# Substitutions in an antibody Fv against the abrin-c lectin domain

An aspartate lay at the heart of the modelled site on the ricin B-type lectin domain of abrin-c, with lysine, arginine and phenylalanine side chains from the antibody gathered around it. All structures and binding effects described here were computed, and none was observed in an experiment.

Target sequence: TSPFVTSISGYSDLCMQAQGSNVWLADCDNNKKEQQWALYTDGSIRSVQNTNNCLTSKDHKQGSPIVLMACSNGWASQRWLFKNDGSIYNLHDDMVMDVKRSDPSLKEIILHPYHGKPNQIWLTL

Starting Fv: VH: EVQLVESGGGLVQPGGSLRLSCAASGFDVRKKFIHWVRQAPGKGLEWVAVINSALNKTAYADSVKGRFTISADTSKNTAYLQMNSLRAEDTAVYYCARGIDPNRFALAYWGQGTLVTVSS VL: DIQMTQSPSSLSASVGDRVTITCRASQDVGLQLAWYQQKPGKAPKLLIYSADDLESGVPSRFSGSGSGTDFTLTISSLQPEDFATYYCQQYANLPLTFGQGTKVEIK

Co-folded model of the target and the binder:
Amino acid sequence: TSPFVTSISGYSDLCMQAQGSNVWLADCDNNKKEQQWALYTDGSIRSVQNTNNCLTSKDHKQGSPIVLMACSNGWASQRWLFKNDGSIYNLHDDMVMDVKRSDPSLKEIILHPYHGKPNQIWLTL
Amino acid sequence: EVQLVESGGGLVQPGGSLRLSCAASGFDVRKKFIHWVRQAPGKGLEWVAVINSALNKTAYADSVKGRFTISADTSKNTAYLQMNSLRAEDTAVYYCARGIDPNRFALAYWGQGTLVTVSS
Amino acid sequence: DIQMTQSPSSLSASVGDRVTITCRASQDVGLQLAWYQQKPGKAPKLLIYSADDLESGVPSRFSGSGSGTDFTLTISSLQPEDFATYYCQQYANLPLTFGQGTKVEIK
Repeated sequence: TSPFVTSISGYSDLCMQAQGSNVWLADCDNNKKEQQWALYTDGSIRSVQNTNNCLTSKDHKQGSPIVLMACSNGWASQRWLFKNDGSIYNLHDDMVMDVKRSDPSLKEIILHPYHGKPNQIWLTL
Repeated sequence: EVQLVESGGGLVQPGGSLRLSCAASGFDVRKKFIHWVRQAPGKGLEWVAVINSALNKTAYADSVKGRFTISADTSKNTAYLQMNSLRAEDTAVYYCARGIDPNRFALAYWGQGTLVTVSS
Repeated sequence: DIQMTQSPSSLSASVGDRVTITCRASQDVGLQLAWYQQKPGKAPKLLIYSADDLESGVPSRFSGSGSGTDFTLTISSLQPEDFATYYCQQYANLPLTFGQGTKVEIK
């Protein structure tokens, strides 16, 4: 089946953007393919620029960065759920995507336990 | 200072059309979602639509989907709500609103509202 | 759609009273809940976001609590300027939805 292609907006109306293997928030820009994400039914979130690149919780630990890595079947670090509480949740780690220290200028999205503040709230809009 | 100013409300017959404007100042509409929220006389609040104008992405309440279109002219820093096929139940004060930084949906900034009356 | 149910629909209270308004979501919304105050003829005013974060300039007598589906707005000591209608609003999912409102009147 075809994936759902979308932008992912978060903290301060900023958009999730790929930069090489790194991922952070930047001003939303309809002209940037770096801000287009393909949401697959297997729970992977892949860069439209390269659909073999999956959002990955690098180290399975609180505070570890979310990065782009080659997609691997069955790899739990690459499985995400957009939950009704606004989070992008990794079932294996029982943690969510989080803008580090609520500061987009640090250019780091990390894995963190859910608390529901704006730096953990995402939308496909 | 963030300000939102609605205009374009008025009296219209059922089936008619009306376009509301939301002129923004103190921020760039490309950087913040703009919402429309309405309130029927004596009733509660109902969210209508949202636009992310940087991406030209929109969402609508089911009650208005297919009839209303939210848009923005970023060069004028203004959002619009085009309302077509109006019904009596669309009668309301229409507010445009913006989220609090850093939250996009806790609506800290509201205009004064503009009244739309749909009546034969 | 996530339905928001406020209780009570109205209440009468005296200056100095502690007032509690509850809001229930039909689905788990995490902490994605805001409270608004609205006076007649005026736009709503944001009081609380993220369930318990007080908006700048809002008096400390206002507080919020709760998570998931059950939320509470508390006014610790009601003042004359607090007579208004209060709304809860979830923002976990679109469409954004509001409670039906709670009118707080002076006794």

Numbering is sequential along each chain. Binder residues carry a VH or VL label, and unlabelled residues, such as that aspartate, Asp13, belong to the target. Each mutant was compared with the working design, the best so far.

## Mutant 1: VL Gly30Leu

VL Gly30Leu was predicted to be very harmful. The glycine in CDR-L1 had only brushed Asp85 and Tyr114. With leucine the complex could not be modelled reliably, leaving no contacts to explain the loss, and the starting Fv was retained.

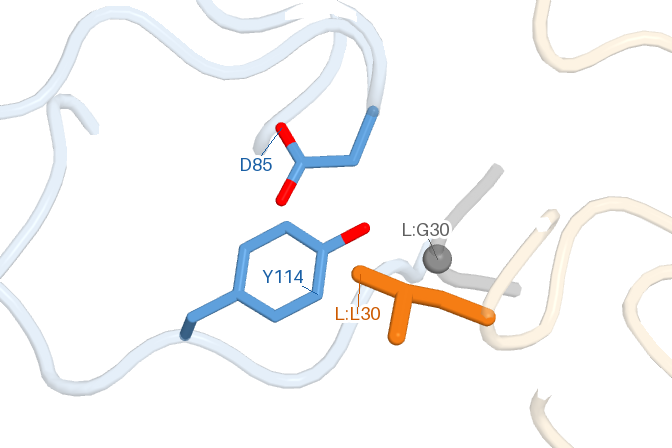
VL Gly30Leu beside Asp85 and Tyr114, with the old side chain in gray, the new one in orange and target residues in blue. Only one of the repeated predictions is pictured each time, with dashes for its possible hydrogen bonds; only those that persist from model to model count as bonds in the text.

## Mutant 2: VL Asn93Thr

VL Asn93Thr was predicted to be harmless, but brought no gain and was not kept. Asparagine and threonine both just grazed Asn84, so this CDR-L3 position probably contributed little with either small polar side chain.

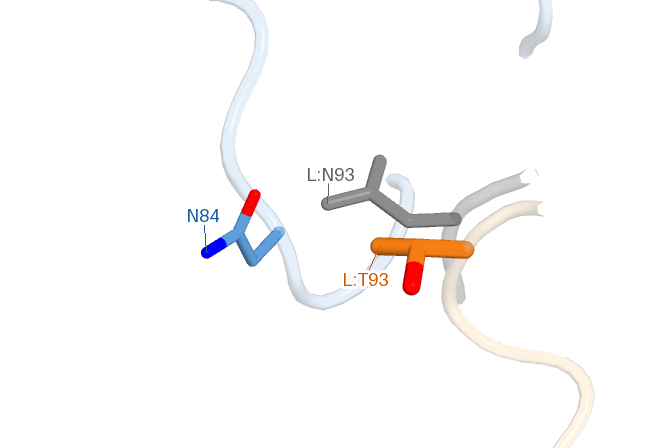
VL Asn93Thr next to Asn84.

## Mutant 3: VH Pro102Asn

VH Pro102Asn gave a poorer predicted binder and was dropped. The CDR-H3 proline had rested against Tyr11, Ser12 and Pro118, sharing a backbone hydrogen bond with Ser12. Asparagine kept Tyr11 and Pro118 but lost Ser12, although VH Arg104 gained a salt bridge to Asp13. Proline's rigid ring may have helped shape the loop to this surface.

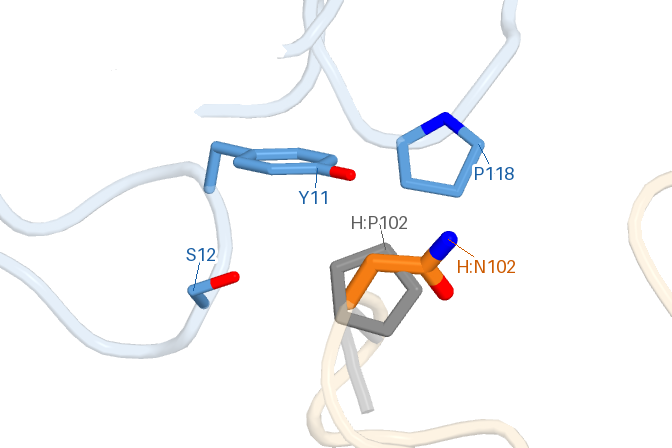
VH Pro102Asn with Tyr11, Ser12 and Pro118.

## Mutant 4: VH Arg30Lys + VH Phe33Leu + VL Gly30Tyr

This triple mutant was a better predicted binder and became the working design. In CDR-H1, neither residue at VH position 30 made steady contact, while VH Leu33 gave up phenylalanine's packing against Asp13 and Leu125 and its backbone hydrogen bond to Asp13. VL Tyr30 lay against Asn84 and Asp85, covering surface that glycine could not.

Elsewhere, VH Lys32, Asn52 and Arg104 gained packing, while VL Gln27 lost its hydrogen bond to Asn84. This mutant alone could not assign the benefit to any one substitution.

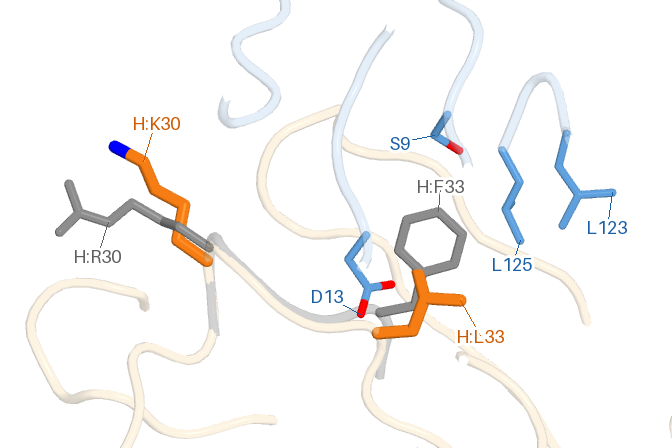
VH Phe33Leu + VH Arg30Lys, shown with Ser9, Asp13, Leu123 and Leu125.

## Mutant 5: VH Leu33Lys + VH Leu55Phe + VL Ala92Leu

The predicted effect of these substitutions was strongly negative, and they were discarded. Each added contact: VH Lys33 formed a salt bridge with Asp13, VH Phe55 extended leucine's CDR-H2 patch to Asp29, and VL Leu92 reached Asp85. However, VH Lys32 lost its own salt bridge to Asp13, and VH Pro102 its backbone bond to Ser12. The adjacent lysines may have competed for one carboxylate, though the contacts did not clearly account for so large a loss.

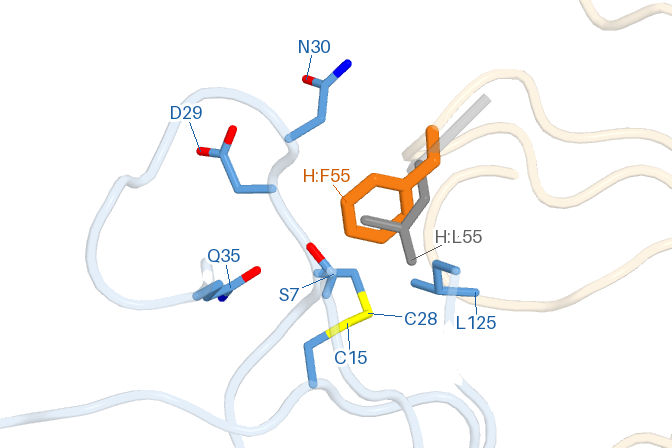
VH Leu55Phe among Ser7, Cys15, Cys28, Asp29 and Asn30.

## Mutant 6: VH Val50Tyr + VL Gln32Tyr + VL Ala92Ser

This combination was far less likely to bind, by the model, and was set aside. VL Gln32 had hydrogen-bonded to the Asp85 backbone, while VH Val50 and VL Ala92 had only skimmed Leu125 and Asn84, respectively. No dependable binding geometry emerged. The bulky tyrosines might have crowded the interface, but neither was tested alone.

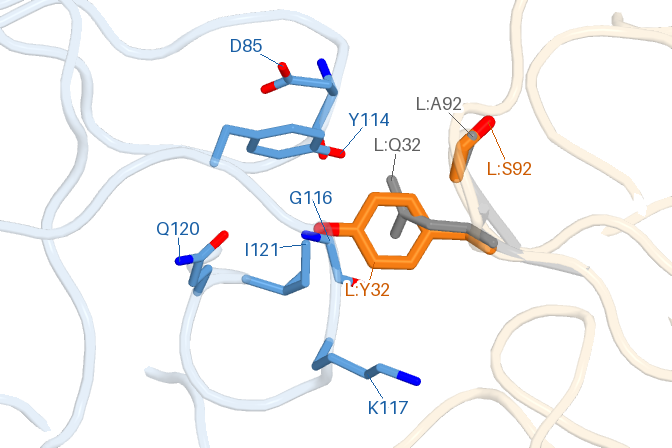
VL Gln32Tyr + VL Ala92Ser laid onto the earlier design's pose, near Asp85, Tyr114 and Gly116.

## Mutant 7: VH Leu33Phe

VH Leu33Phe was predicted to be harmful, so leucine stayed. The restored ring packed against Asp13, Leu123 and Leu125, where leucine had hardly reached Asp13. Yet VH Lys32 lost its salt bridge to Asp13, and VH Asn52 lost its hydrogen bond and packing with Leu125. In this setting, the larger side chain apparently cost its neighbours more than it added.

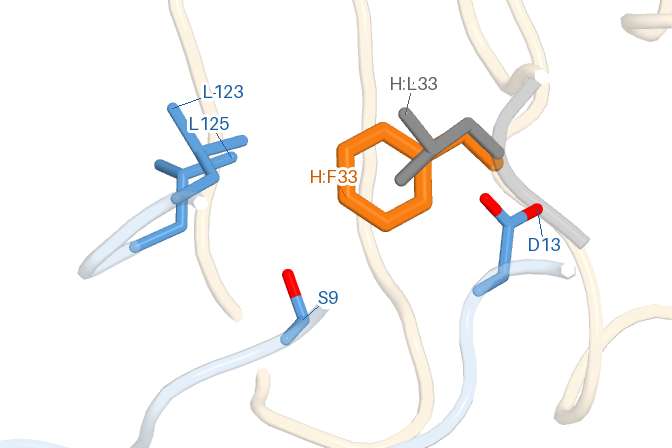
VH Leu33Phe with Ser9, Asp13, Leu123 and Leu125.

## Mutant 8: VH Asp101Tyr

VH Asp101Tyr produced a much poorer predicted binder and was rejected. The CDR-H3 aspartate had hydrogen-bonded to Ser12, and the mutant could not be placed on the target with confidence. A large ring was perhaps unable to replace a short polar group there, or it altered the loop's shape.

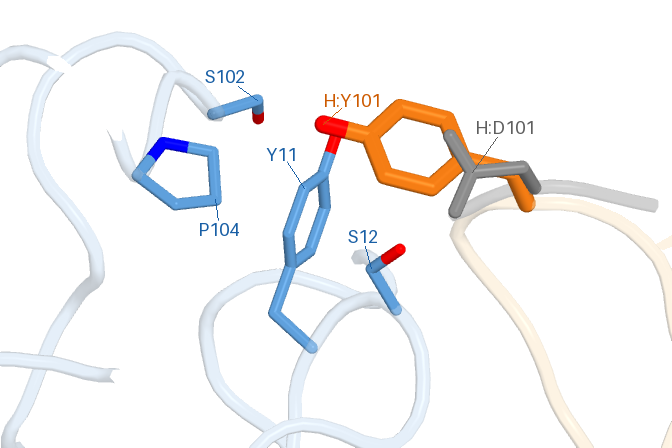
VH Asp101Tyr near Tyr11 and Ser12.

## Mutant 9: VH Asn52Phe

VH Asn52Phe was predicted to be helpful and entered the working design. The CDR-H2 asparagine had touched Leu125 and hydrogen-bonded to its backbone, whereas phenylalanine spanned Asp13, Cys28 and Leu125. VH Arg104 gained a hydrogen bond to the Gly10 backbone, and backbone bonding with Ser12 shifted from VH Pro102 to VH Asp101. Covering the nonpolar cysteine and leucine plausibly outweighed the losses, which included the salt bridge from VH Lys32 to Asp13.

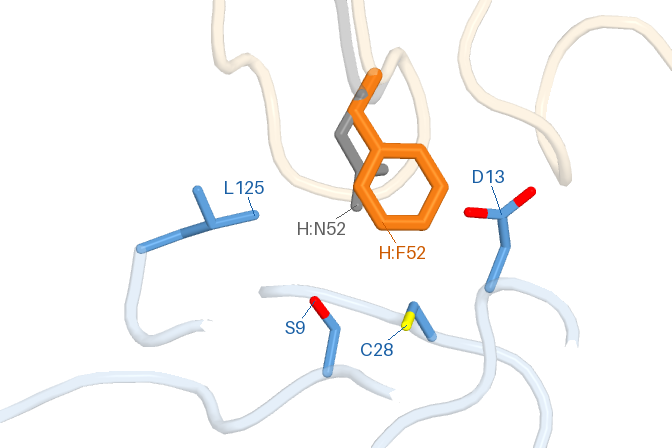
VH Asn52Phe with Ser9, Asp13, Cys28 and Leu125.

## Mutant 10: VH Lys31Tyr + VH Phe52Lys + VH Lys57Phe

Together these substitutions had a large negative predicted effect, and none was kept. They removed the salt bridge from VH Lys31 to Asp27, put a charge where VH Phe52 had covered Cys28 and Leu125, and replaced VH Lys57, which had leaned on Leu125. The modelled complex was too uncertain to show which change mattered.

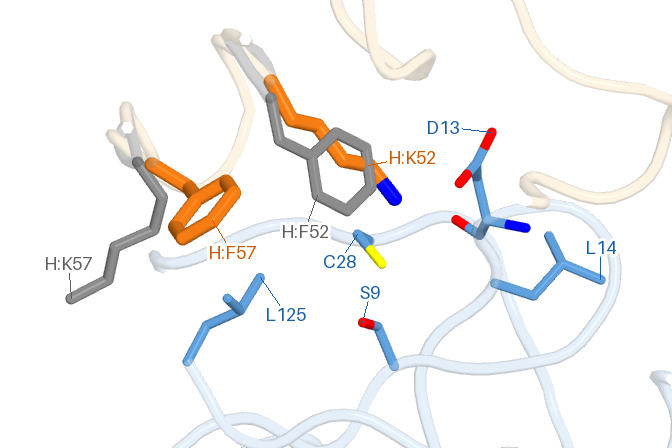
VH Phe52Lys + VH Lys57Phe laid onto the earlier design's pose, near Asp13, Cys28 and Leu125.

## Mutant 11: VH Leu33Phe

VH Leu33Phe now made the Fv more likely to bind, by the model, and was carried forward. Phenylalanine kept leucine's backbone hydrogen bond to Asp13 and added packing against that residue. VH Pro102 regained its backbone bond with Ser12, and VH Arg104 moved its packing from Asp13 to Leu123, though VH Leu55 lost touch with Cys15.

The only sequence difference from mutant 7 was at VH position 52. The ring seemed to disturb an asparagine there but to suit a second phenylalanine.

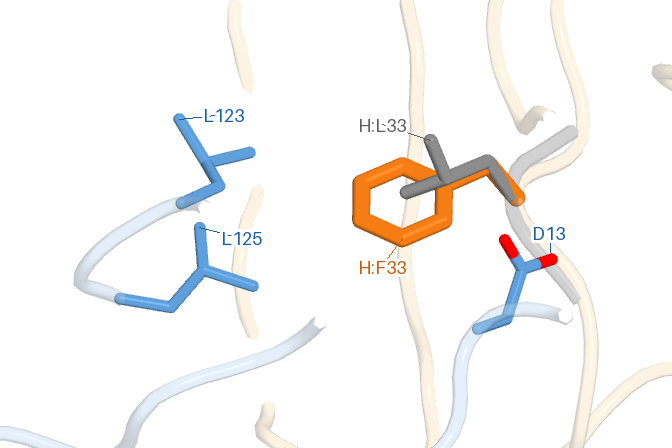
VH Leu33Phe with Asp13, Leu123 and Leu125.

## Mutant 12: VH Phe52Trp + VH Ala54Ser + VH Phe105Trp

This mutant was a far poorer predicted binder and went no further. VH Trp52 kept phenylalanine's contacts and added Ser9. VH Ser54 stayed against Cys28 but lacked alanine's backbone hydrogen bond with Asn30, and VH Trp105 in CDR-H3 scarcely reached Leu123, where phenylalanine had packed. VH Phe33 also shifted its packing from Asp13 to Leu123, suggesting that the combined bulk disturbed a close fit.

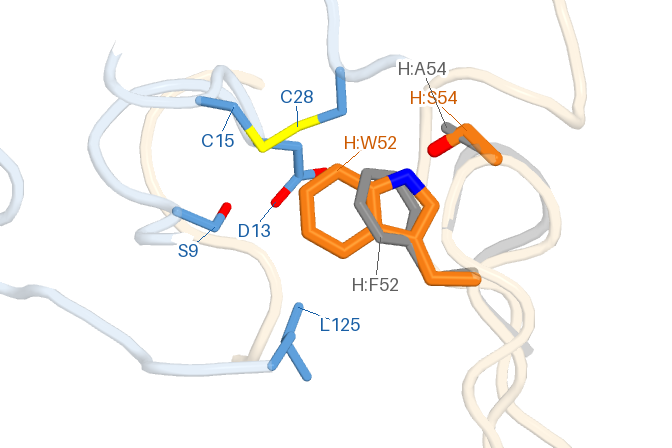
VH Phe52Trp + VH Ala54Ser with Ser9, Asp13, Cys28 and Leu125.

## Mutant 13: VL Tyr30Arg

The predicted effect of VL Tyr30Arg was negative, and tyrosine was retained. Arginine still lay against Asp85 but exchanged packing with Asn84 for a hydrogen bond to its backbone. No salt bridge formed with Asp85, so this patch appeared to favor a flat ring over an opposite charge.

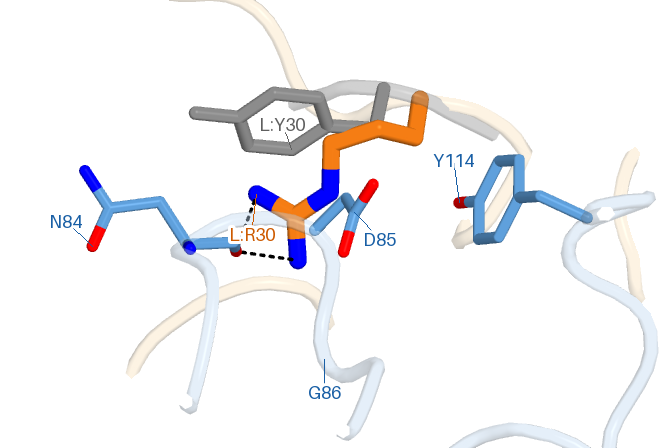
VL Tyr30Arg beside Asn84, Asp85, Gly86 and Tyr114.

## Mutant 14: VH Ala54Lys + VL Tyr30Asn + VL Asp53Ile

These substitutions were predicted to be very harmful as a set and were dropped. VH Lys54 gained a hydrogen bond to the Cys28 backbone but lost alanine's bond with Asn30. VL Asn30 touched Asp85 without covering Asn84, and VL Ile53 in CDR-L2 remained against Lys117 but could not form aspartate's salt bridge. VH Lys31 and Lys32 also lost packing. Any of these losses could have contributed.

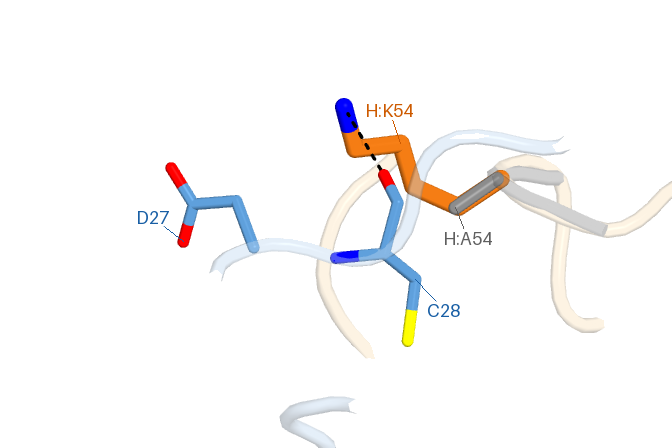
VH Ala54Lys next to Asp27 and Cys28.

## Mutant 15: VH Leu55Gly + VH Lys57Thr + VL Asp52Gly

This mutant was much less likely to bind, by the model, and left the working design unchanged. VH Leu55 had packed against Cys28, Asn30 and Leu125, and VH Lys57 against Leu125, but their shorter replacements made only glancing contact. VL Gly52 lost aspartate's salt bridge to Lys117. Lost packing and lost charge pairing were both plausible causes.

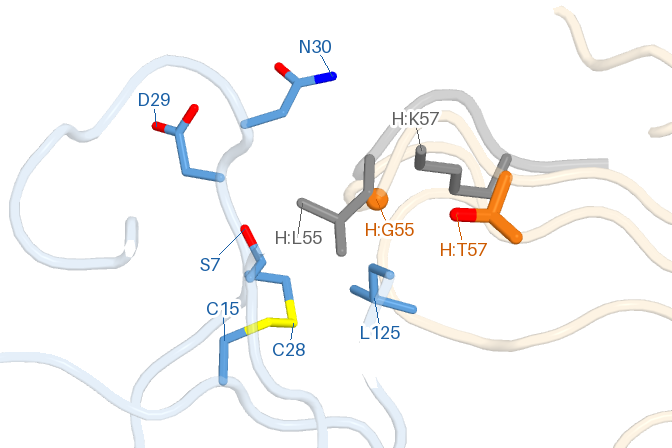
VH Leu55Gly + VH Lys57Thr with Cys28, Asn30 and Leu125.

## VH Arg30Lys + VH Asn52Phe + VL Gly30Tyr

The best design was mutant 11, which carried these net substitutions, VH position 33 having returned to phenylalanine. It was a far better predicted binder than the starting Fv, with a confidently modelled interface.

Final Fv: VH: EVQLVESGGGLVQPGGSLRLSCAASGFDVKKKFIHWVRQAPGKGLEWVAVIFSALNKTAYADSVKGRFTISADTSKNTAYLQMNSLRAEDTAVYYCARGIDPNRFALAYWGQGTLVTVSS VL: DIQMTQSPSSLSASVGDRVTITCRASQDVYLQLAWYQQKPGKAPKLLIYSADDLESGVPSRFSGSGSGTDFTLTISSLQPEDFATYYCQQYANLPLTFGQGTKVEIK

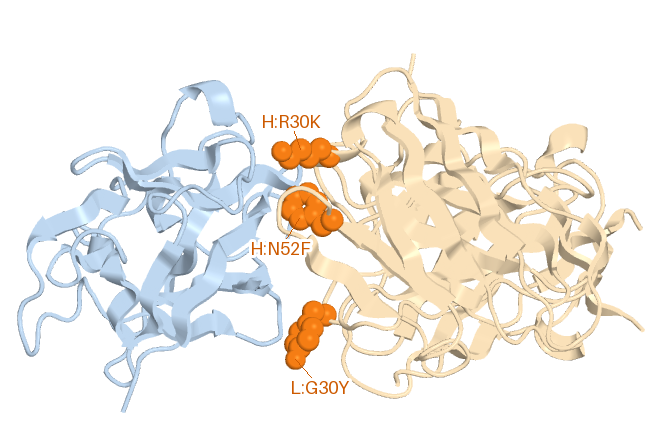
The whole final complex, with the target in pale blue, the binder in pale orange and side chains that differ from the start as orange spheres.

## What the predictions favored

At the centre, the predictions favored phenylalanine at VH position 52, across Asp13, Cys28 and Leu125. Phenylalanine at VH position 33 was preferred alongside it, whereas leucine did better beside VH Asn52. Near Ser12, VH Asp101 and Pro102 each outperformed the replacement tried, and over Asn84 and Asp85, VL Tyr30 was preferred to arginine.

Other positions were supported only by modelled contacts or combined substitutions. Charges were complementary, with VH Lys32 and Arg104 at Asp13, VH Lys31 at Asp27, and VL Asp52 and Asp53 at Lys117. A small VH Ala54 fitted against Cys28, the longer VH Leu55 and Lys57 reached Leu125, and VH Phe105 covered Leu123.

The predictions disfavored combinations that removed those charge pairs, shortened the packing side chains, enlarged the phenylalanines to tryptophan or added another lysine at Asp13. Extra contact was a poor guide by itself, because a side chain that touched more of the target sometimes left its neighbours touching less.